Scientist: Our target, the bacterial ribonuclease VapC, presents a surface where greasy side chains lie among acidic groups and exposed backbone. How does a nanobody cover the first without leaving the polar groups short of partners?

Target: MIVTDANQLIYLYVRGGALTDRVDAVFRRDGDWAAPYLWRSEVRNALARMIRDSRIAMGEACAVLANAETLLKNQEYLVASPDVLALAIQSGCTAYDCEYVALAEALDVPLVTEDRDVLRAFPARAVSPEQFVKGG

Starting nanobody: QVQLVESGGGLVQAGGSLRLSCAASGSTGSVIVAGWYRQAPGKQRELVATISRSGTTRYADSVKGRFTISRDNAKNTVYLQMNSLKPEDTAVYYCRHNLRESPLFDEYWGQGTQVTVSS

Folding the sequences together gives this model.
């Protein structure tokens, strides 16, 4: 089991390029993904920007959300607010990013992310897609 | 009330084998991840192995190839098969479950079982 961030869900279902190739390799290695409920708000926000930029249509964006909801069926979790706040204060990362870190800490599983600030702040917990695929 | 009961610990010679069991009793939600941890005297508790609800396993580097985690969903039991045991494996072994409890999830720990590996 891994925790994923919102960007990995975008790369998986908004197809294209090296980011999709890397996330496909992560999924092939471990298809058991978890996320905090915050993923919904973050994916919605990213898709809204992509619609405004004419990168995708409304129907495609809704399909991406439906696919991500299916993948994460019964794999969405609330995290304890004190844990999120402690991680944010210790690391200087946003509370949003620290929700994903807090979930991975509480389950004692890897967080797979391309976010360089998260990778730098949490090197024992967070791994890049490349590191995850090679380390296994 | 959820209870985790560990068994199968004891004294074994180096190179020997033990099988630890962790039985869950009471009302249980969905298992998210289950695992085994160990703590040697004067050391911090460390992860040994985990198994997810889908059966994906992870191991500490120090036990890869020697230890195998498994589960029996019908018995609500998680196992740790420990082969080629070394004196360095001497510790109290704890099982841990994360269970989904709406709207949160909780962790549960067993009482610990002593494993002692003699040279």
């Amino acid at each position: 089991m891994i925790v994923t961030d919102a960007n990995q869900l975008i790369y998986l279902y908004v197809r294209g390029g090296a980011l999709t190739d890397r996330v496909d390799a992560v999924f092939r290695r471990d298809g058991d993904w978890a996320a905090p409920y915050l993923w919904r708000s973050e994916v919605r926000n990213a898709l809204a920007r992509m619609i405004r930029d004419s990168r995708i249509a409304m129907g495609e964006a809704c399909a991406v959300l439906a696919n991500a909801e299916t993948l994460l069926k019964n794999q969405e979790y609330l995290v304890a607010s004190p844990d999120v706040l402690a991680l944010a204060i210790q690391s200087g990362c946003t509370a949003y990013d620290c929700e994903y870190v807090a979930l991975a800490e509480a389950l004692d599983v890897p967080l797979v992310t391309e976010d360089r600030d998260v990778l730098r702040a949490f090197p024992a917990r967070a791994v890049s897609p490349e590191q995850f695929v090679k380390g296994g | 009330q959820v209870q985790l009961v560990e068994s199968g610990g004891g004294l074994v010679q180096a190179g020997g084998s033990l099988r630890l069991s962790c039985a869950a009793s009471g009302s249980t939600g969905s298992v998210i991840v289950a695992g085994w941890y160990r703590q040697a005297p004067g050391k911090q508790r460390e992860l040994v192995a985990t198994i997810s609800r889908s059966g994906t396993t992870r191991y500490a580097d120090s036990v890869k190839g020697r230890f195998t985690i498994s589960r029996d969903n019908a018995k609500n039991t998680v196992y740790l098969q420990m082969n080629s045991l070394k004196p360095e494996d001497t510790a109290v072994y704890y099982c841990r479950h994360n269970l989904r409890e709406s709207p949160l999830f909780d962790e549960y720990w067993g009482q610990g079982t002593q494993v002692t590996v003699s040279s």

Colleague: It has to match both shape and hydrogen bonding, and the starting nanobody has no reliable modelled pose. Every structure and binding outcome here is computed, not measured. Numbering runs sequentially along each chain, with no antibody scheme.

Scientist: Mutations are always in the nanobody. If we make R53I in CDR2 and R100H in CDR3, do we lose affinity?

Colleague: Yes, predicted affinity falls. Two positive charges go, but neither version settles into a dependable pose, so contacts cannot explain it. The starting sequence remains the working design.

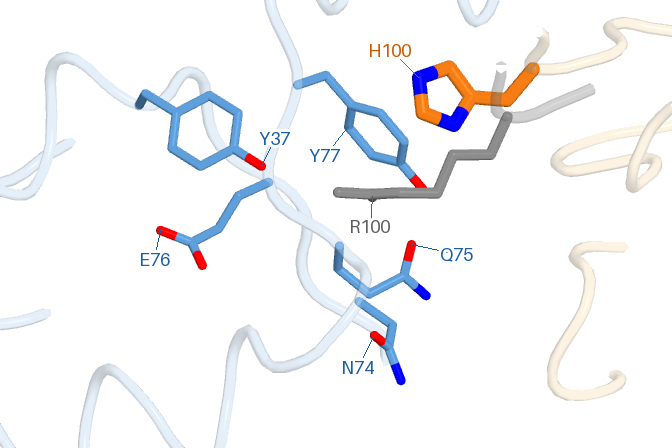
R100H near the target's Asn74, Gln75 and Tyr77, with the old side chain gray, the new one orange and target residues blue. Throughout, dashed lines are the polar contacts of just the one model drawn; the text counts only contacts that most of the models share.

Scientist: Is L104Y, in CDR3, predicted to strengthen or weaken binding?

Colleague: To strengthen it. A credible pose appears, with the binder's Tyr104 against the target's Leu78. A broad ring plausibly suits that exposed hydrophobic side chain, though there is no trustworthy leucine pose to compare. This becomes the working design.

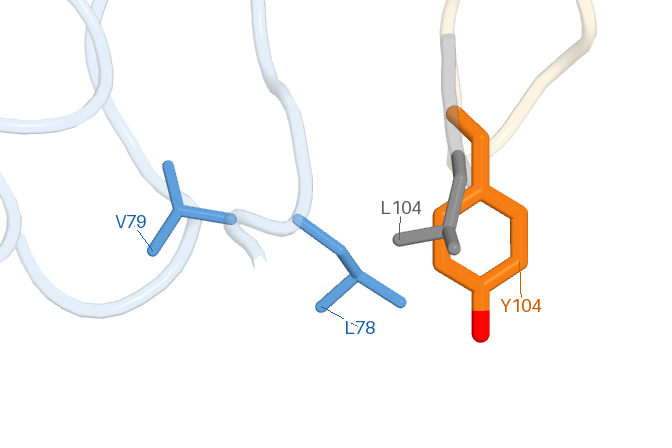
L104Y beside the target's Leu78 and Val79.

Scientist: Describe the predicted change from R100E with F105P, both in CDR3.

Colleague: Predicted affinity rises, and we keep both. Arg100 touched the target's Tyr77 and hydrogen-bonded to its Asn74 backbone; glutamate retains only the Tyr77 contact. Proline holds on to the target's Tyr77, Leu103 and Leu107, giving up phenylalanine's contact with Ala106.

Meanwhile, the binder's Arg53 gains hydrogen bonds to the target's Asn74 backbone and Tyr77, and its Asn98 bonds to the target's Ala106 backbone. The loops may simply seat better, but neither mutation can be credited alone.

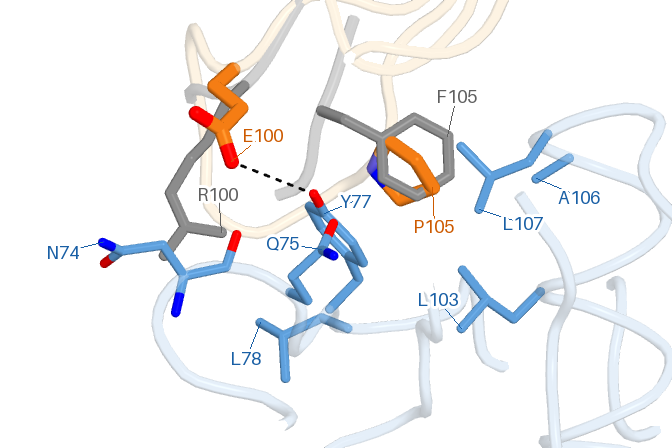
F105P and R100E among the target's Asn74, Tyr77, Leu103, Ala106 and Leu107.

Scientist: Staying in CDR3, is the P105Y and E107M mutant worse than the working design?

Colleague: Yes, it is predicted to be worse. Tyrosine keeps proline's partners and adds the target's Ala106, which the binder's Glu107 grazed and methionine does not hold. The binder's Arg96 gains a salt bridge to the target's Asp108, but its Tyr104 leaves the target's Val79. Perhaps the loop shifts without proline's constraint; the added contacts evidently do not compensate.

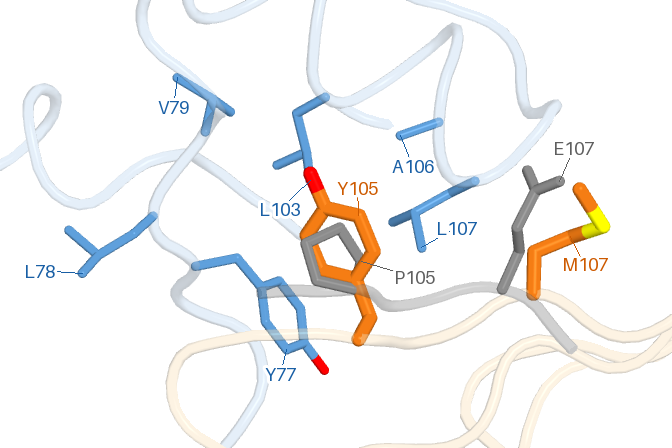
P105Y and E107M with the target's Tyr77, Val79, Leu103, Ala106 and Leu107.

Scientist: If we make S52G in CDR2, do we lose affinity?

Colleague: Yes, the predicted loss is large, and the pose becomes uncertain. Ser52 rests against the target's Met1 and hydrogen-bonds to its Asp32. Glycine has no hydroxyl to offer that carboxylate and makes the loop more flexible, and either could matter.

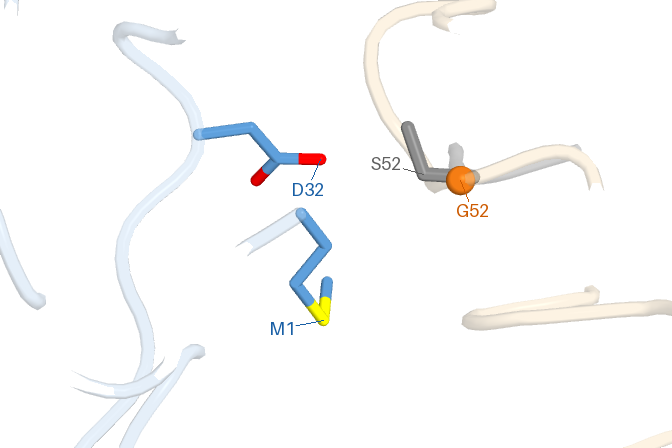
S52G laid onto the earlier design's pose, near the target's Met1 and Asp32.

Scientist: Do T56V in CDR2 and N98S in CDR3 together strengthen or weaken predicted binding?

Colleague: They weaken it greatly, leaving no convincing pose. Thr56 only brushed the target's Met1 and Asp30, while Asn98 bonded to its Ala106 backbone and touched Leu107. Valine puts a nonpolar group near an acid, and serine may be too short to replace asparagine, but the two effects cannot be separated.

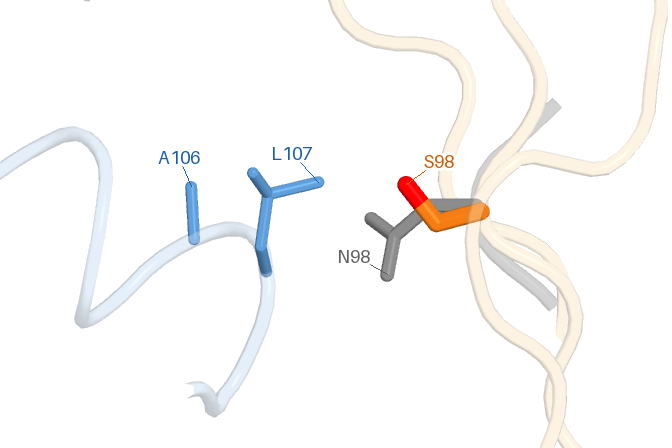
N98S laid onto the earlier design's pose, near the target's Ala106 and Leu107.

Scientist: What happens to predicted affinity with S54R and T56S, both in CDR2?

Colleague: It rises, and both join the working design. Ser54 hydrogen-bonded to the target's Asp32. Arginine instead lies along Asp32 and Gln75 and reaches the backbone of Leu71 and Lys73, a natural job for a long hydrogen-bond donor.

Where threonine made only glancing contact, Ser56 bonds to the target's Met1 backbone and Asp30 and touches Asp32. The binder's Arg53 also gains a bond to the target's Gln75. This richer polar network probably accounts for the pair's advantage.

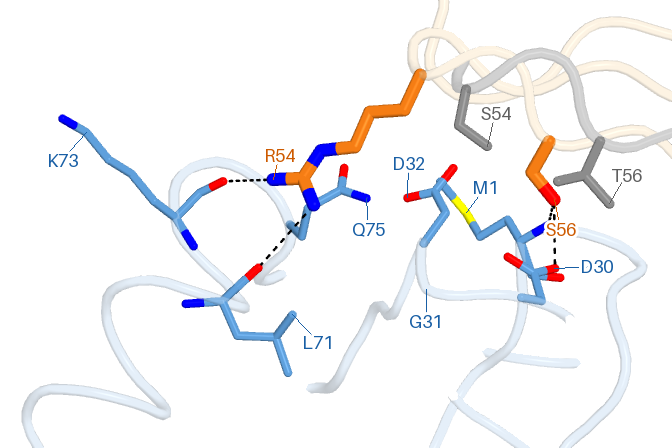
S54R and T56S with the target's Met1, Asp30, Asp32, Leu71, Lys73 and Gln75.

Scientist: Is a mutant with S52I in CDR2 and P103F in CDR3 worse than the working design?

Colleague: Yes, far worse in the prediction, with no dependable pose. Isoleucine cannot make Ser52's hydrogen bond to the target's Asp32. The binder's Pro103 lay against the target's Leu78 and paired with it backbone to backbone, which a bulky ring might disturb. Either could be responsible, although the result fits the earlier cost of removing the hydroxyl at 52.

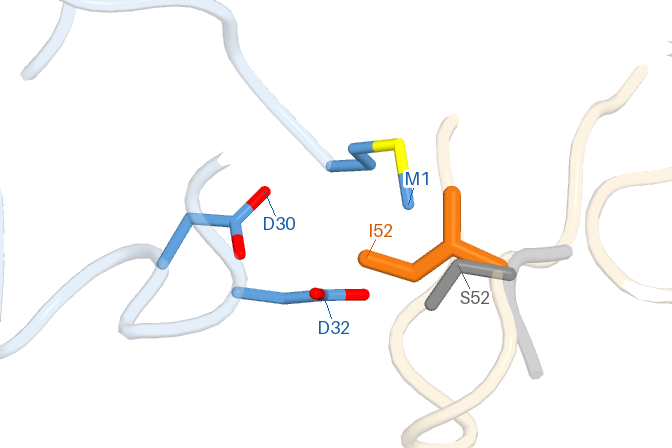
S52I laid onto the earlier design's pose, by the target's Met1, Asp30 and Asp32.

Scientist: If we make I32L in CDR1, do we lose affinity?

Colleague: Yes, predicted affinity drops sharply. The binder's Ile32 touches both Met1 and Tyr77 of the target, whereas leucine reaches only Tyr77. Next door, the binder's Arg53 loses its bond to the target's Gln75, and its Arg54 loses the Leu71 backbone while gaining a salt bridge to Asp32. The two side chains are isomers, so the position of the branch seems to matter, perhaps for how CDR2 sits too.

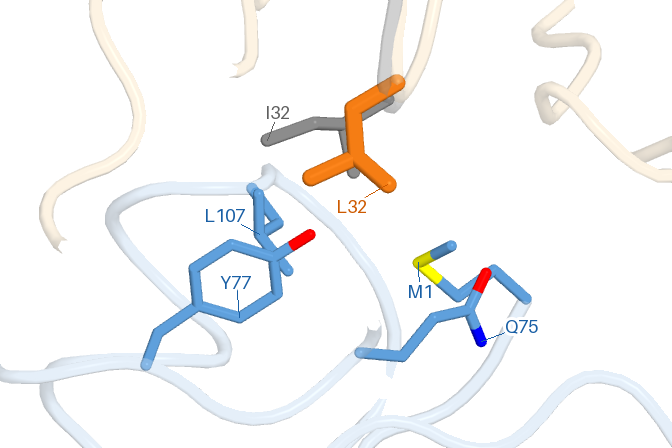
I32L among the target's Met1, Gln75, Tyr77 and Leu107.

Scientist: Is R53S in CDR2 with N98I in CDR3 predicted to strengthen or weaken binding?

Colleague: Neither; predicted binding stays about the same, so the working design stands. Ser53 gives up arginine's bonds to the target's Asn74, Gln75 and Tyr77, merely skimming Gln75. Ile98 loses the bond to the target's Ala106 backbone and only grazes Ala106 and Leu107. The binder's Pro103 also leaves the target's Leu78.

In return, the binder's Ile32 and Tyr104 reach the target's Leu107 and Ala80, respectively. The contacts do not readily explain why so much loss is tolerated.

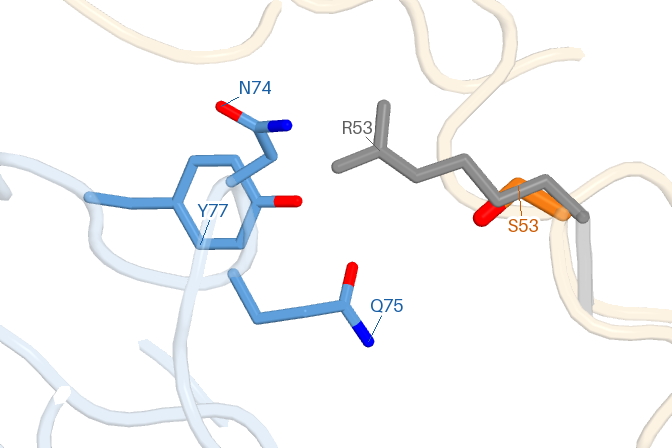
R53S beside the target's Asn74, Gln75 and Tyr77.

Scientist: Describe the predicted effect of R58S in CDR2 with P105L in CDR3.

Colleague: Predicted affinity falls. Arg58 bonded to the target's Asp108 backbone and lay against Pro110, and serine holds neither. Leucine matches proline's contacts with the target's Tyr77 and Leu107, yet the binder's Pro103 loses its backbone bond to the target's Leu78, and its Tyr104 slips off Val79. That slip also accompanied tyrosine at 105, suggesting that proline shapes the loop, though the lost arginine could explain the decline as well.

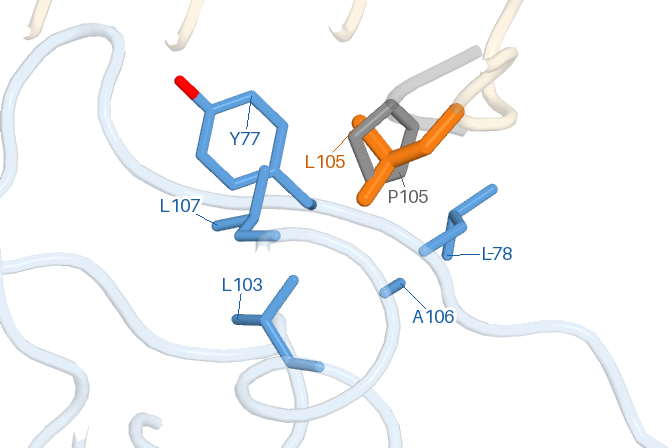
P105L with the target's Tyr77, Leu78 and Leu107.

Scientist: Is Y104F, in CDR3, worse than the working design?

Colleague: Yes, it is predicted to be much worse, and the pose is no longer reliable. Tyr104 covers the target's Leu78 and Val79, which phenylalanine should also be able to do. Only the hydroxyl is removed, and it has no evident hydrogen bond to the target, so the contacts leave this unexplained.

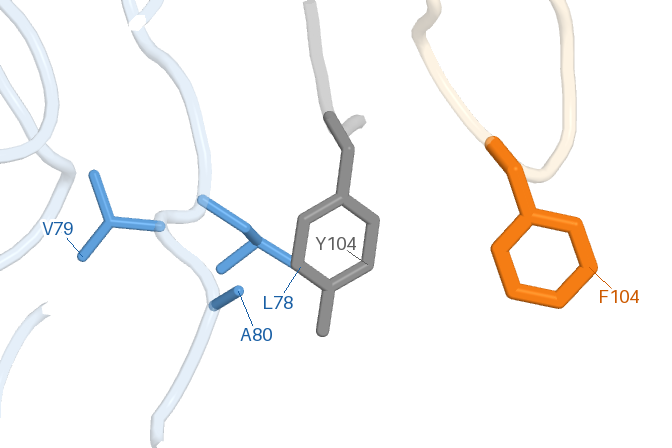
Y104F laid onto the earlier design's pose, near the target's Leu78, Val79 and Ala80.

Scientist: If we combine A34K in CDR1 with N98I and P103G in CDR3, do we lose affinity?

Colleague: No, we are predicted to gain it, and all three carry forward. Neither alanine nor lysine at 34 makes lasting contact. Ile98 drops asparagine's backbone bond but stays against the target's Leu107. Gly103 gives up proline's packing against the target's Leu78 while preserving the backbone hydrogen bond.

The binder's Ile32 now reaches the target's Leu107, and its Pro105 reaches Ala106. Better coverage of this hydrophobic patch is a plausible reason, though no single mutation is isolated.

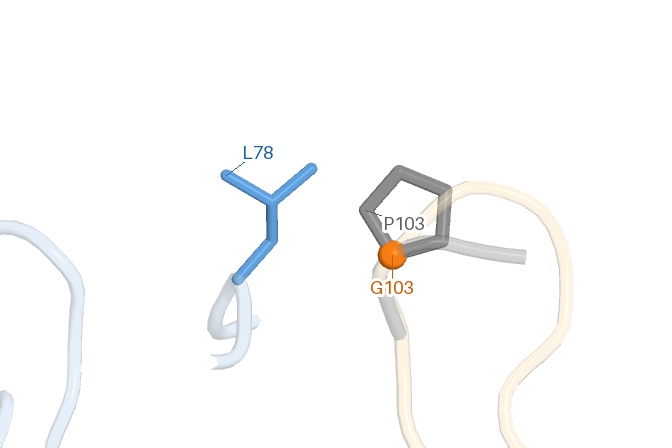
P103G beside the target's Leu78.

Scientist: Do S52G and S56R together, in CDR2, strengthen or weaken predicted binding?

Colleague: They weaken it, although a pose survives. Gly52 loses the bond to the target's Asp32 and only brushes that residue and Met1. Arg56 lies against the target's Asp30 and Asp32 but makes none of serine's hydrogen bonds. The binder's Arg53 and Arg54 also lose their hold on the target's Gln75. A nearby positive charge apparently does not make up for well-placed hydroxyls.

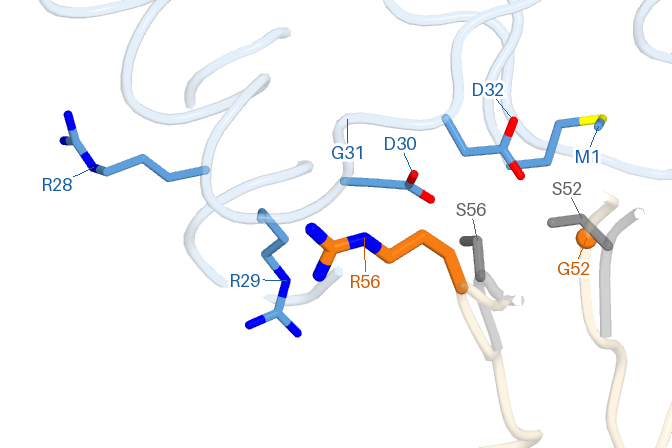
S56R and S52G near the target's Met1, Asp30 and Asp32.

Scientist: How does predicted affinity respond to V33I in CDR1 with T57L in CDR2?

Colleague: It rises, and this becomes the working design. Val33 touched the target's Met1; isoleucine, one carbon larger, spans Met1 and Leu107. Position 57 has no stable target contact as either threonine or leucine. The extra hydrophobic contact is the visible explanation, but Leu57 could contribute indirectly.

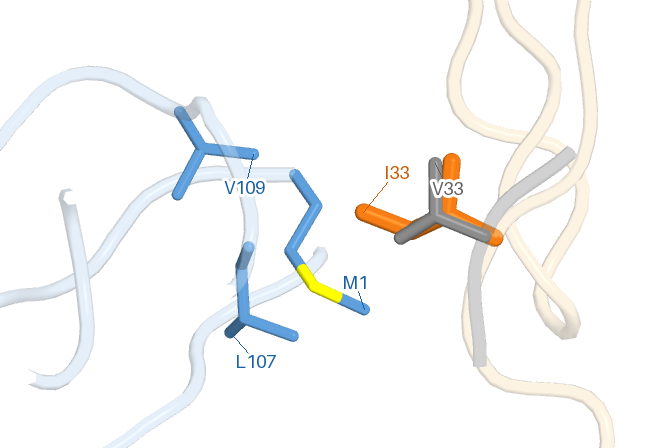
V33I with the target's Met1, Leu107 and Val109.

Scientist: Is R96H, at the base of CDR3, worse than the working design?

Colleague: Yes, far worse by prediction. Arg96 hydrogen-bonds to the target's Ala106 backbone, while histidine makes no lasting contact. The binder's Arg58 also comes away from the target's Pro110, which hints at a wider shift.

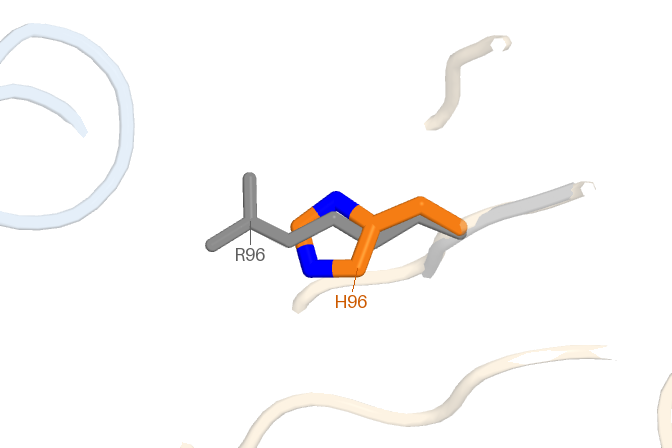
R96H with the old binder laid onto the new pose, where no target residue is close enough to be drawn.

Scientist: If we make R96Q instead, do we lose affinity?

Colleague: No, predicted affinity is about the same, and the working design keeps arginine. Glutamine also loses the bond to the target's Ala106, so that loss alone cannot explain histidine's result. Perhaps a flexible side chain fits here where a rigid ring does not.

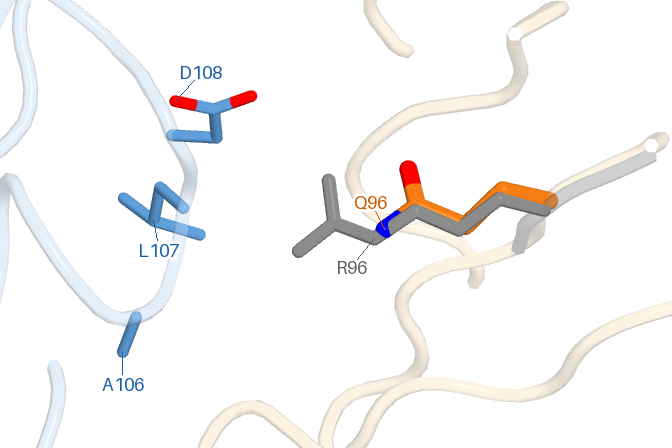
R96Q near the target's Ala106, Leu107 and Asp108.

Scientist: Which design comes out best overall?

Colleague: The one carrying V33I, A34K, S54R, T56S, T57L, N98I, R100E, P103G, L104Y and F105P. It has a confidently modelled interface and is predicted to bind far better than the start.

Final nanobody: QVQLVESGGGLVQAGGSLRLSCAASGSTGSVIIKGWYRQAPGKQRELVATISRRGSLRYADSVKGRFTISRDNAKNTVYLQMNSLKPEDTAVYYCRHILEESGYPDEYWGQGTQVTVSS

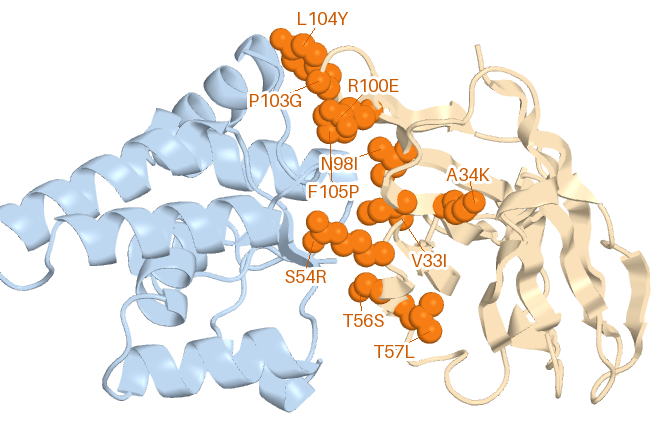
The final complex, with the target pale blue, the binder pale orange and side chains that differ from the start as orange spheres.

Scientist: So what does this target want from a binder?

Colleague: The predictions favor fitted hydrophobic side chains over the target's Met1, Tyr77 and Leu107, supplied by the binder's Ile32, Ile33, Ile98 and Pro105. Along the target's Leu78 and Val79, they favor tyrosine at 104 and a residue at 103 that preserves backbone pairing.

At the target's acidic Asp30 and Asp32, they favor small hydroxyls, the binder's Ser52 and Ser56. Longer donors, its Arg54 and Arg58, reach exposed target backbone, while its framework Tyr37 bonds to the target's Asp108. Its Arg53 and Arg96 form hydrogen bonds too, but appear more replaceable.

They argue against removing the hydroxyl at 52, placing histidine at 96 and, less certainly, replacing proline at 105. They also warn against trusting a swap because it looks conservative: I32L and Y104F each carry a large predicted cost.